The target is a short chain dehydrogenase from Pseudomonadota.

Target sequence: MTQGIDNKVVVITGGSSGLGAETARHLTRAGAKVVLGARRLDRLHALAEELGLGAESVVQTDVTDHAQVQVLVNRAVDLHGRIDVMLNNAGVMVDSCRHCLACESGPEQPKEKSA

Starting binder: DDKYLVFQLWKRKGNKTYLFTLFLDKKTGDLYYREEVRDKKEKNPYRWQQEVAEKLKNGKAKYLYDGIKKITFEEFLKLFQ

Predicted starting complex, target first:
Amino acid sequence: MTQGIDNKVVVITGGSSGLGAETARHLTRAGAKVVLGARRLDRLHALAEELGLGAESVVQTDVTDHAQVQVLVNRAVDLHGRIDVMLNNAGVMVDSCRHCLACESGPEQPKEKSA
Amino acid sequence: DDKYLVFQLWKRKGNKTYLFTLFLDKKTGDLYYREEVRDKKEKNPYRWQQEVAEKLKNGKAKYLYDGIKKITFEEFLKLFQ
């Protein structure tokens, strides 16, 4: 059941806990290359340590700031040459969050996600 | 107030693009999804994120829930293949 996940490059935002963290655990065990972005750097480091990820695989990211999301995307491409899947934990961005309006005016990010 | 945590999954496989919106029921832990884009050369997944955000902001959240399908966590993981 882990076939086809091996060596996939996966970027996960907003998820140093909950579904994002559980997904990262399962993907890492299946051999995926995971890069994590979230606001809580302490939680990112704790999860990275649990999963055996290097410090370069975590990026402090506020997803309402499109420049920070671009840094995260660029990090994944720099490390692994591509991005196969991106999972956005959009609960904060979508659920009654005022920052969703700010995200809508942010910079374009299509190339790294399309690669 | 809101029933679900919402995620979006963008996947590129070959020359095809897939976009799913995922809904995690905060109360039950049940996971649901809706396929938004299939088999298209889509360059900007941010546009679909904007559409979801607009529906939530404008009180149209119920239209996001129309046609969602329950999936297991294992089925969810297969989306990454």

All structures and binding effects described here are computed predictions, not measurements.

## Mutant 1: Y65->F

Y65, in the binder's second helix, has no stable contact with the target. With its hydroxyl removed, predicted affinity is essentially unchanged. F65 rests against target L101, but the binder shifts and its L56 leaves target V94. One hydrophobic contact may simply offset the other. The starting binder remains the parent sequence.

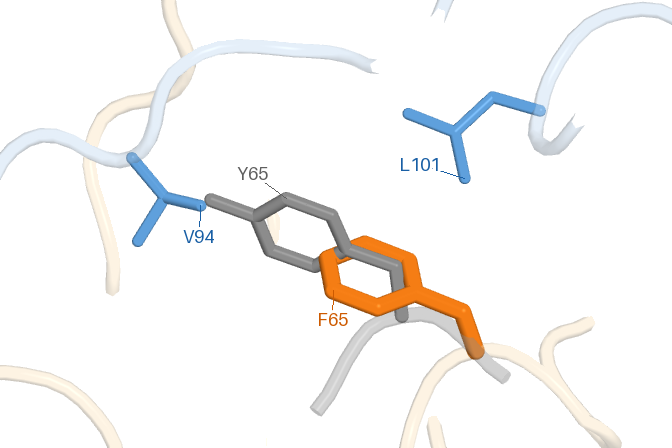
Y65->F near target V94 and L101, with the old binder overlaid on the new pose (old side chain gray, new one orange, target residues blue). The close-ups each come from a single predicted structure, whose polar contacts are dashed; the text follows the consensus of the predictions, so the two can differ.

## Mutant 2: R12->E

R12, in the binder's first strand, makes a backbone-to-backbone hydrogen bond with target D84. Predicted affinity decreases sharply, and the mutant has no reliable docked position. Glutamate could make the same backbone bond, so the likely trouble is its negative charge next to an aspartate. The edit is dropped.

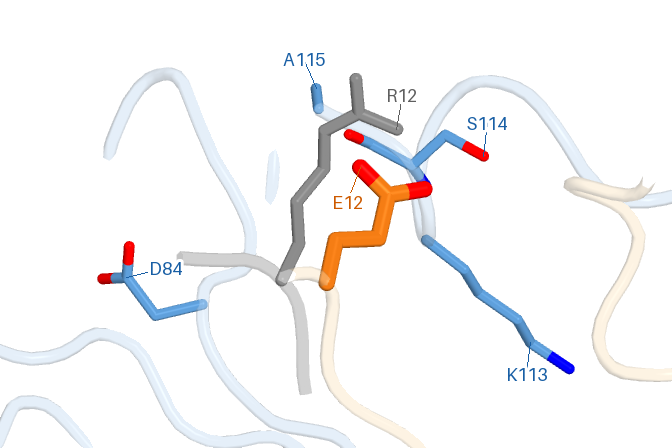
R12->E, overlaid on the earlier design's pose, with target D84, K113, S114 and A115.

## Mutant 3: L9->Q

L9 belongs to the same strand and lies against target V85. The result is a large decrease in predicted affinity. Again the binder cannot be placed with confidence, so there are no new contacts to read. Glutamine's amide needs water or hydrogen-bond partners, and a valine side chain probably leaves it with neither. L9 stays.

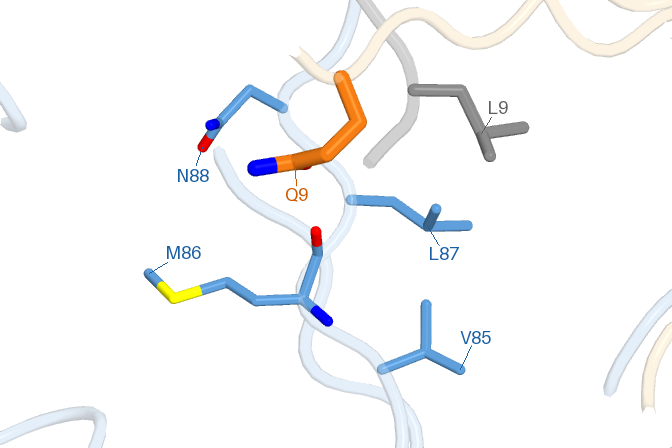
L9->Q beside target V85, M86, L87 and N88.

## Mutant 4: Y4->N

Y4 is near the beginning of the binder's first strand, with no lasting target contact. Predicted affinity decreases, and the edit is discarded. N4 finds no partner either, while the binder moves and its L56 separates from target V94. Asparagine is less suited to strands than tyrosine, so the cost may lie in the binder's own structure.

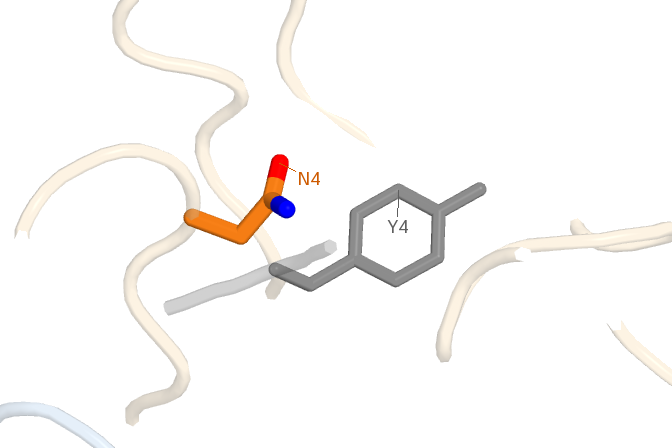
L5's neighbor at position 4, showing Y4->N, with no target residue close enough to draw.

## Mutant 5: L5->E

L5, the next residue along the binder strand, also makes no consistent contact. With glutamate here, predicted affinity increases. E5 only grazes target N89, and as the pose adjusts, binder V6 loses its backbone hydrogen bond to target G91 and binder L56 comes off target V94. These contacts do not explain the gain, though a polar side chain may suit the position better than an unused hydrophobic one. This mutant becomes the parent sequence.

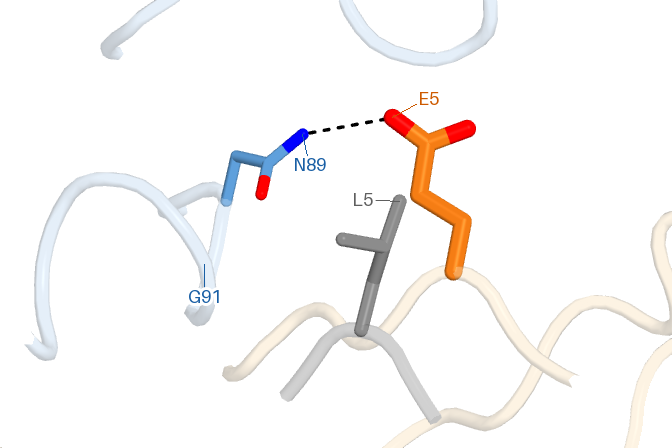
L5->E with target N89 and G91.

## Mutant 6: F80->L

F80, in the binder's third helix, nestles among target I5, V10, T23, L27, V85 and L87. Predicted affinity decreases steeply. L80 reaches only L27 and V85. The binder shifts, bringing its L31 against target L19 but breaking the hydrogen bonds from binder R12 to target D84 and from binder Q81 to the backbone of target Q3.

Leucine is hydrophobic too, so size and shape are the likely issue: it seems unable to fill a pocket that a phenyl ring spans. The parent sequence keeps F80.

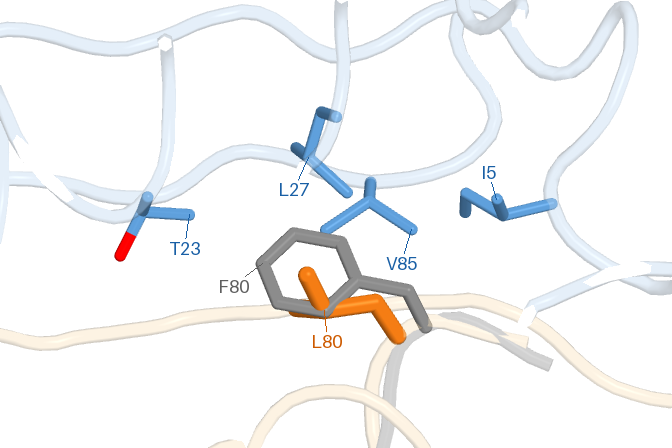
F80->L among target I5, T23, L27 and V85, with the old binder overlaid on the new pose.

## Mutant 7: Y46->H

Y46 is in a binder loop and, in the current parent sequence, leans on target V69 and M93. Here predicted affinity decreases. The pose changes and H46 holds no steady contact, plausibly because the smaller, more polar ring is a poorer match for those nonpolar side chains. The edit is not carried forward.

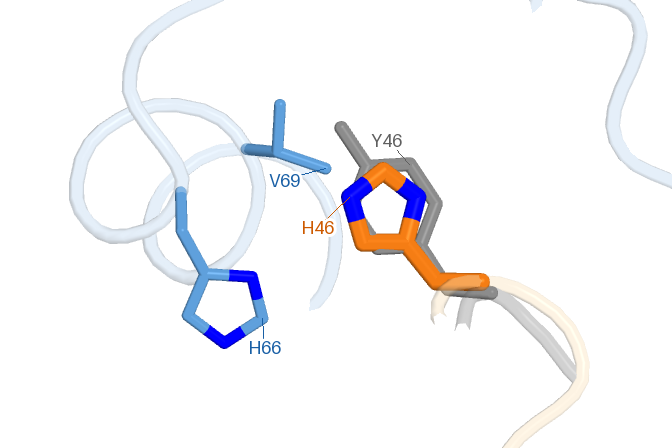
Y46->H near target H66 and V69, with the old binder superimposed on the new pose.

## Mutant 8: R12->E

This edit returns on the parent sequence carrying E5, where binder R12 still pairs with the backbone of target D84. Predicted affinity decreases, though less dramatically than before. This time the mutant docks, in a shifted pose, and E12 retains the backbone hydrogen bond. A loss with that bond intact points to the side chain, consistent with repulsion from D84. R12 is retained.

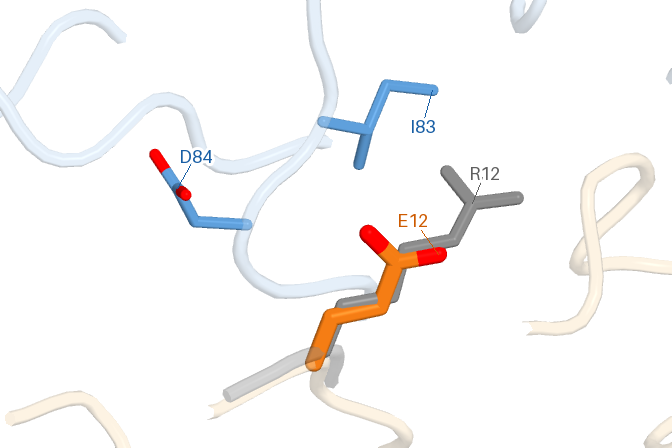
R12->E next to target I83 and D84, with the old binder overlaid on the new pose.

## Mutant 9: L9->I

Binder L9 now touches both V85 and L87 of the target. Swapping it for its isomer leaves predicted affinity about where it was. In the shifted pose I9 keeps L87 but not V85, and binder F7 also reaches L87. Unlike glutamine, isoleucine keeps this surface nonpolar, which probably matters more than the exact branching. The parent sequence is unchanged.

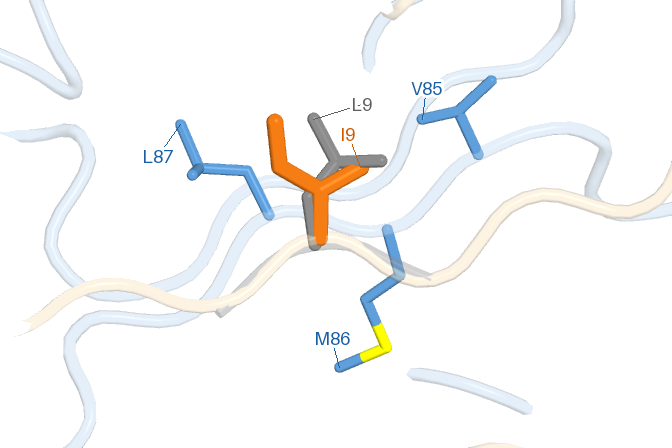
L9->I against target V85, M86 and L87, with the old binder placed on the new pose.

## Mutant 10: R47->Q

R47, in the binder's first helix, has no regular partner on the target. Removing its charge makes no real difference to predicted affinity. Q47 is likewise unengaged, although the pose shifts so that binder D2 forms a backbone hydrogen bond with target S96 and binder K3 meets target M93 and V94. These contacts at the binder's tip apparently add little, and the edit is not kept.

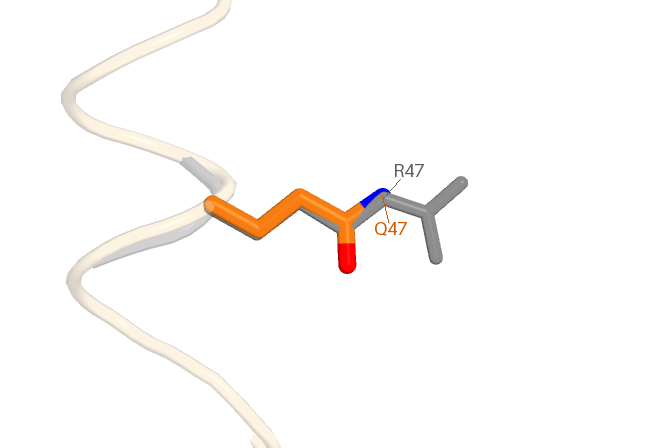
R47->Q, with the old binder overlaid on the new pose and no target residue near enough to show.

## Mutant 11: K57->R

K57, further along that helix, just brushes target R98. Predicted affinity holds roughly level. The binder repositions, with R57 against target V92, binder Y4 against target V94 and S96, and a backbone hydrogen bond between binder V6 and target V92. As in the previous mutant, extra contacts with this target loop bring no clear benefit, perhaps because the loop is flexible. K57 stays.

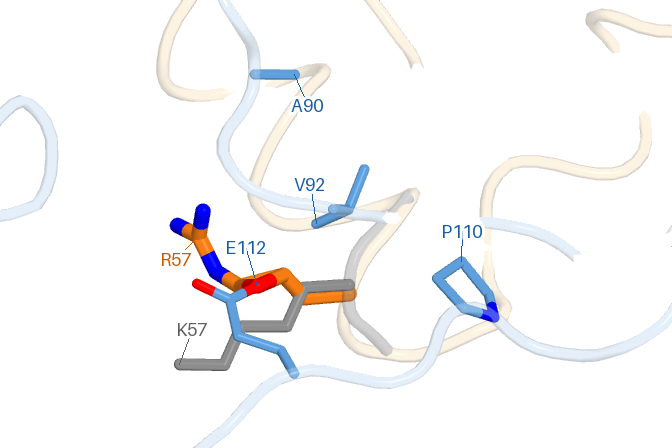
K57->R with target A90, V92, P110 and E112, the old binder superimposed on the new pose.

## Mutant 12: Q8->N

Q8, in the middle of the binder's first strand, hydrogen-bonds backbone to backbone with target N88 and rests on target A90. Shortening it by a methylene increases predicted affinity. N8 preserves both interactions. The pose adjusts, and binder W10 gains target C100 while binder F80 loses target L87. The shorter amide may let the strand settle more comfortably, though the contacts do not establish that. The parent sequence now carries both E5 and N8.

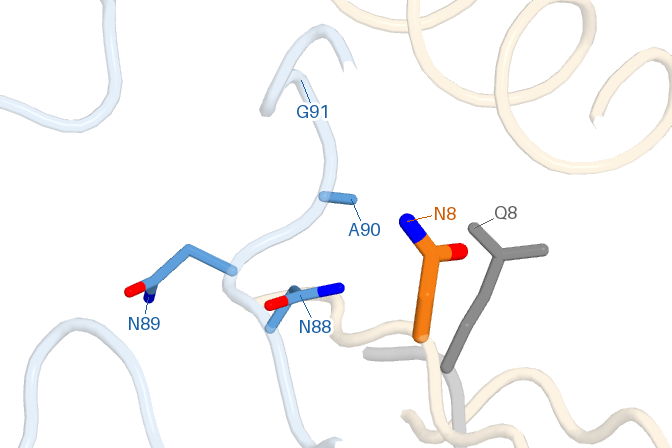
Q8->N alongside target N88, N89, A90 and G91.

## Mutant 13: Y65->F

The first edit is tried again on the new parent sequence, where binder Y65 is still without a stable target contact. This time predicted affinity decreases. F65 has no partner either, and the L101 contact seen earlier does not appear. The interface offers no explanation, but the pair of results shows that an edit tolerated in one background can be costly in another. Y65 is kept.

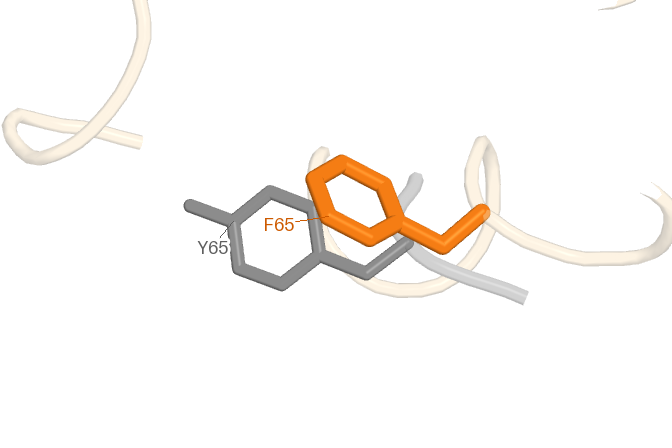
Y65->F, with no target residue close enough to draw.

## Mutant 14: G67->K

G67 sits in a binder loop and does not engage the target. Lysine brings a decrease in predicted affinity. K67 makes no steady contact, but the interface rearranges. Binder Y46 moves from target V94 to M86, binder Q49 hydrogen-bonds to the backbone of target M86 and touches N88, and binder W10 loses target C100. Glycine allows backbone angles that other residues resist, so replacing it may distort the loop. The edit is set aside.

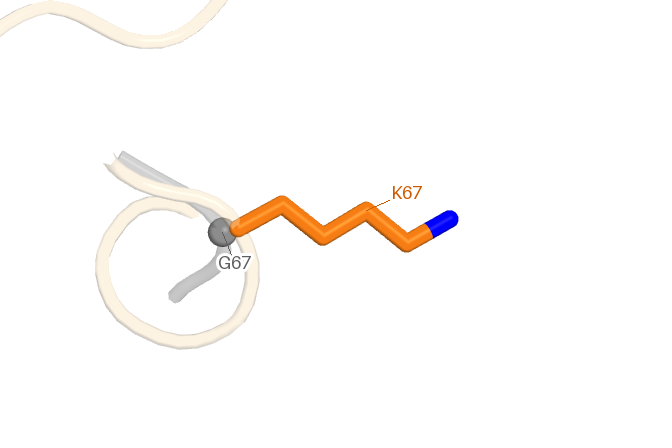
G67->K, with the old binder overlaid on the new pose and no target residue within drawing range.

## Mutant 15: D1->P

D1, the binder's N-terminal residue, has no persistent target contact. Predicted affinity decreases with proline, which has none either. The pose shifts, adding a contact between binder W10 and target A102 and removing the one between binder Y46 and target V94. How a terminal edit causes this is unclear. The parent sequence keeps D1.

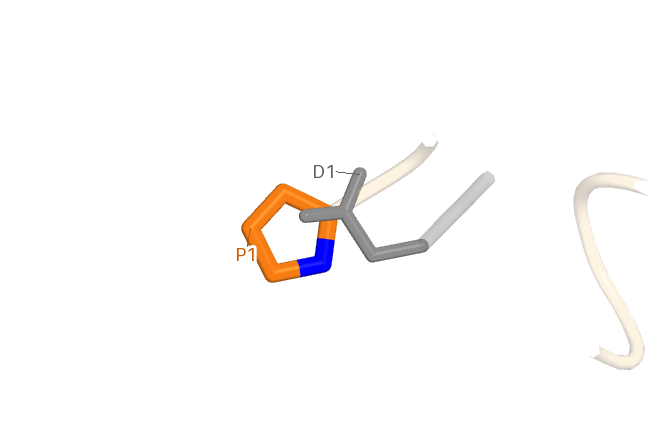
D1->P, with no target residue near enough to show.

## Mutant 16: F73->I

F73, in the binder's third helix, lies across L19, E22 and H26 on a target helix. The effect on predicted affinity is negligible. I73 touches only H26, and binder F76 also loses target L19. Compared with F80, this ring seems dispensable, possibly because it covers a partly polar surface rather than filling a hydrophobic pocket. With nothing gained, F73 stays.

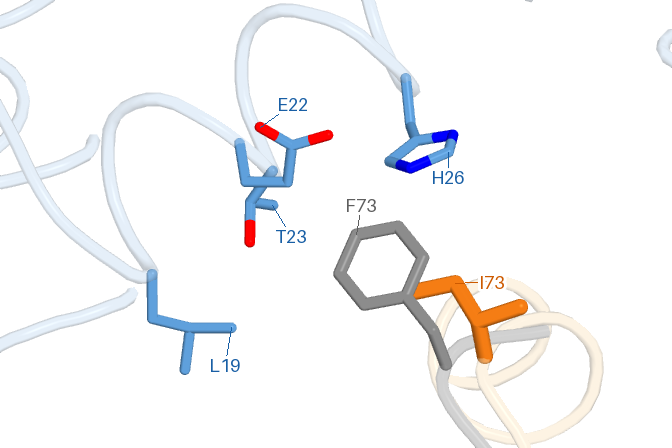
F73->I facing target L19, E22, T23 and H26.

## Mutant 17: L9->M

Binder L9 still lies against target V85 and L87. With methionine, predicted affinity is much the same. M9 keeps both contacts. In the shifted pose, binder W10 trades target C100 for S105, binder R12 and T17 hydrogen-bond to the backbones of target G106 and P107 respectively, and binder Y46 leaves target V94. Like isoleucine, methionine appears to supply the nonpolar surface this position needs. The edit is not adopted.

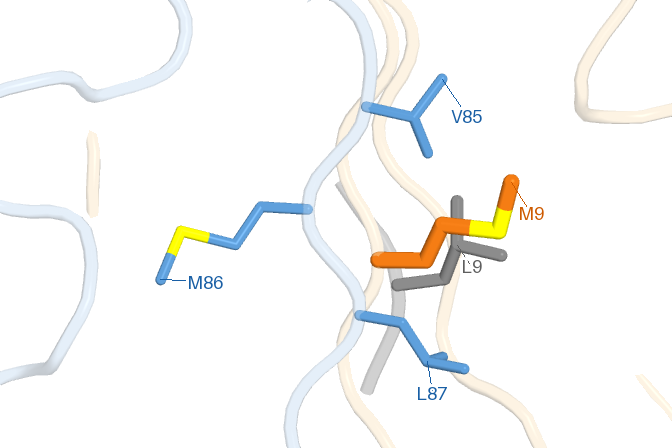
L9->M beside target V85, M86 and L87.

## What this target wants from a binder

The best design overall is mutant 12, carrying L5->E/Q8->N. Its predicted affinity is far higher than the starting binder's, and its interface is modelled with confidence.

Final binder: DDKYEVFNLWKRKGNKTYLFTLFLDKKTGDLYYREEVRDKKEKNPYRWQQEVAEKLKNGKAKYLYDGIKKITFEEFLKLFQ

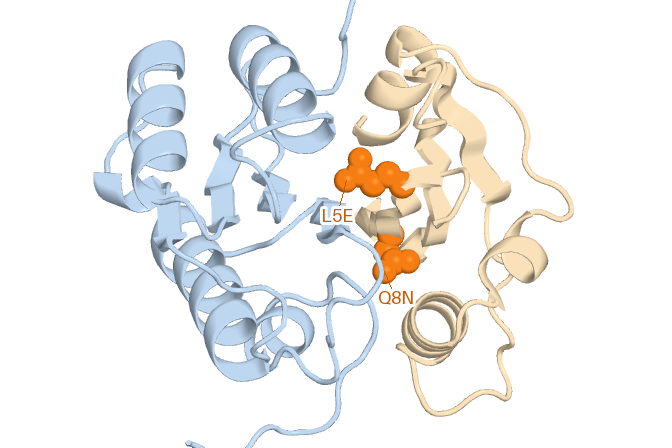
The whole final complex, with the target pale blue, the binder pale orange and the side chains that differ from the start as orange spheres.

The predictions favor a binder that pairs a strand with the target's own. Binder V6, N8, W10 and R12 make backbone hydrogen bonds to target A90, N88, M86 and D84 respectively, while binder F7 and L9 cover target L87 and its neighbors. Side chains still matter along this pairing. Position 9 favors a hydrophobic residue, with leucine, isoleucine and methionine all serving. Position 8 prefers asparagine to glutamine, position 12 arginine to glutamate, and position 5 glutamate to leucine.

The binder's third helix supplies the other main contact surface. F76 and L77 meet the target helix running through L19, T23 and H26, and Q81 hydrogen-bonds to the backbone of target Q3, though none of these was varied. The predictions favor a large aromatic ring at position 80, in the pocket lined by target I5, V10, T23, L27 and V85, whereas position 73 tolerates isoleucine. In the loop at position 46, tyrosine is preferred to histidine.

The edits to avoid most are a polar residue at 9, an acid at 12 and a smaller side chain at 80. Residues without target contacts are not automatically free to change, since edits at binder D1, Y4, Y65 and G67 can all decrease predicted affinity. Nor are added contacts with the target loop around V92 to S96 enough in themselves to increase it.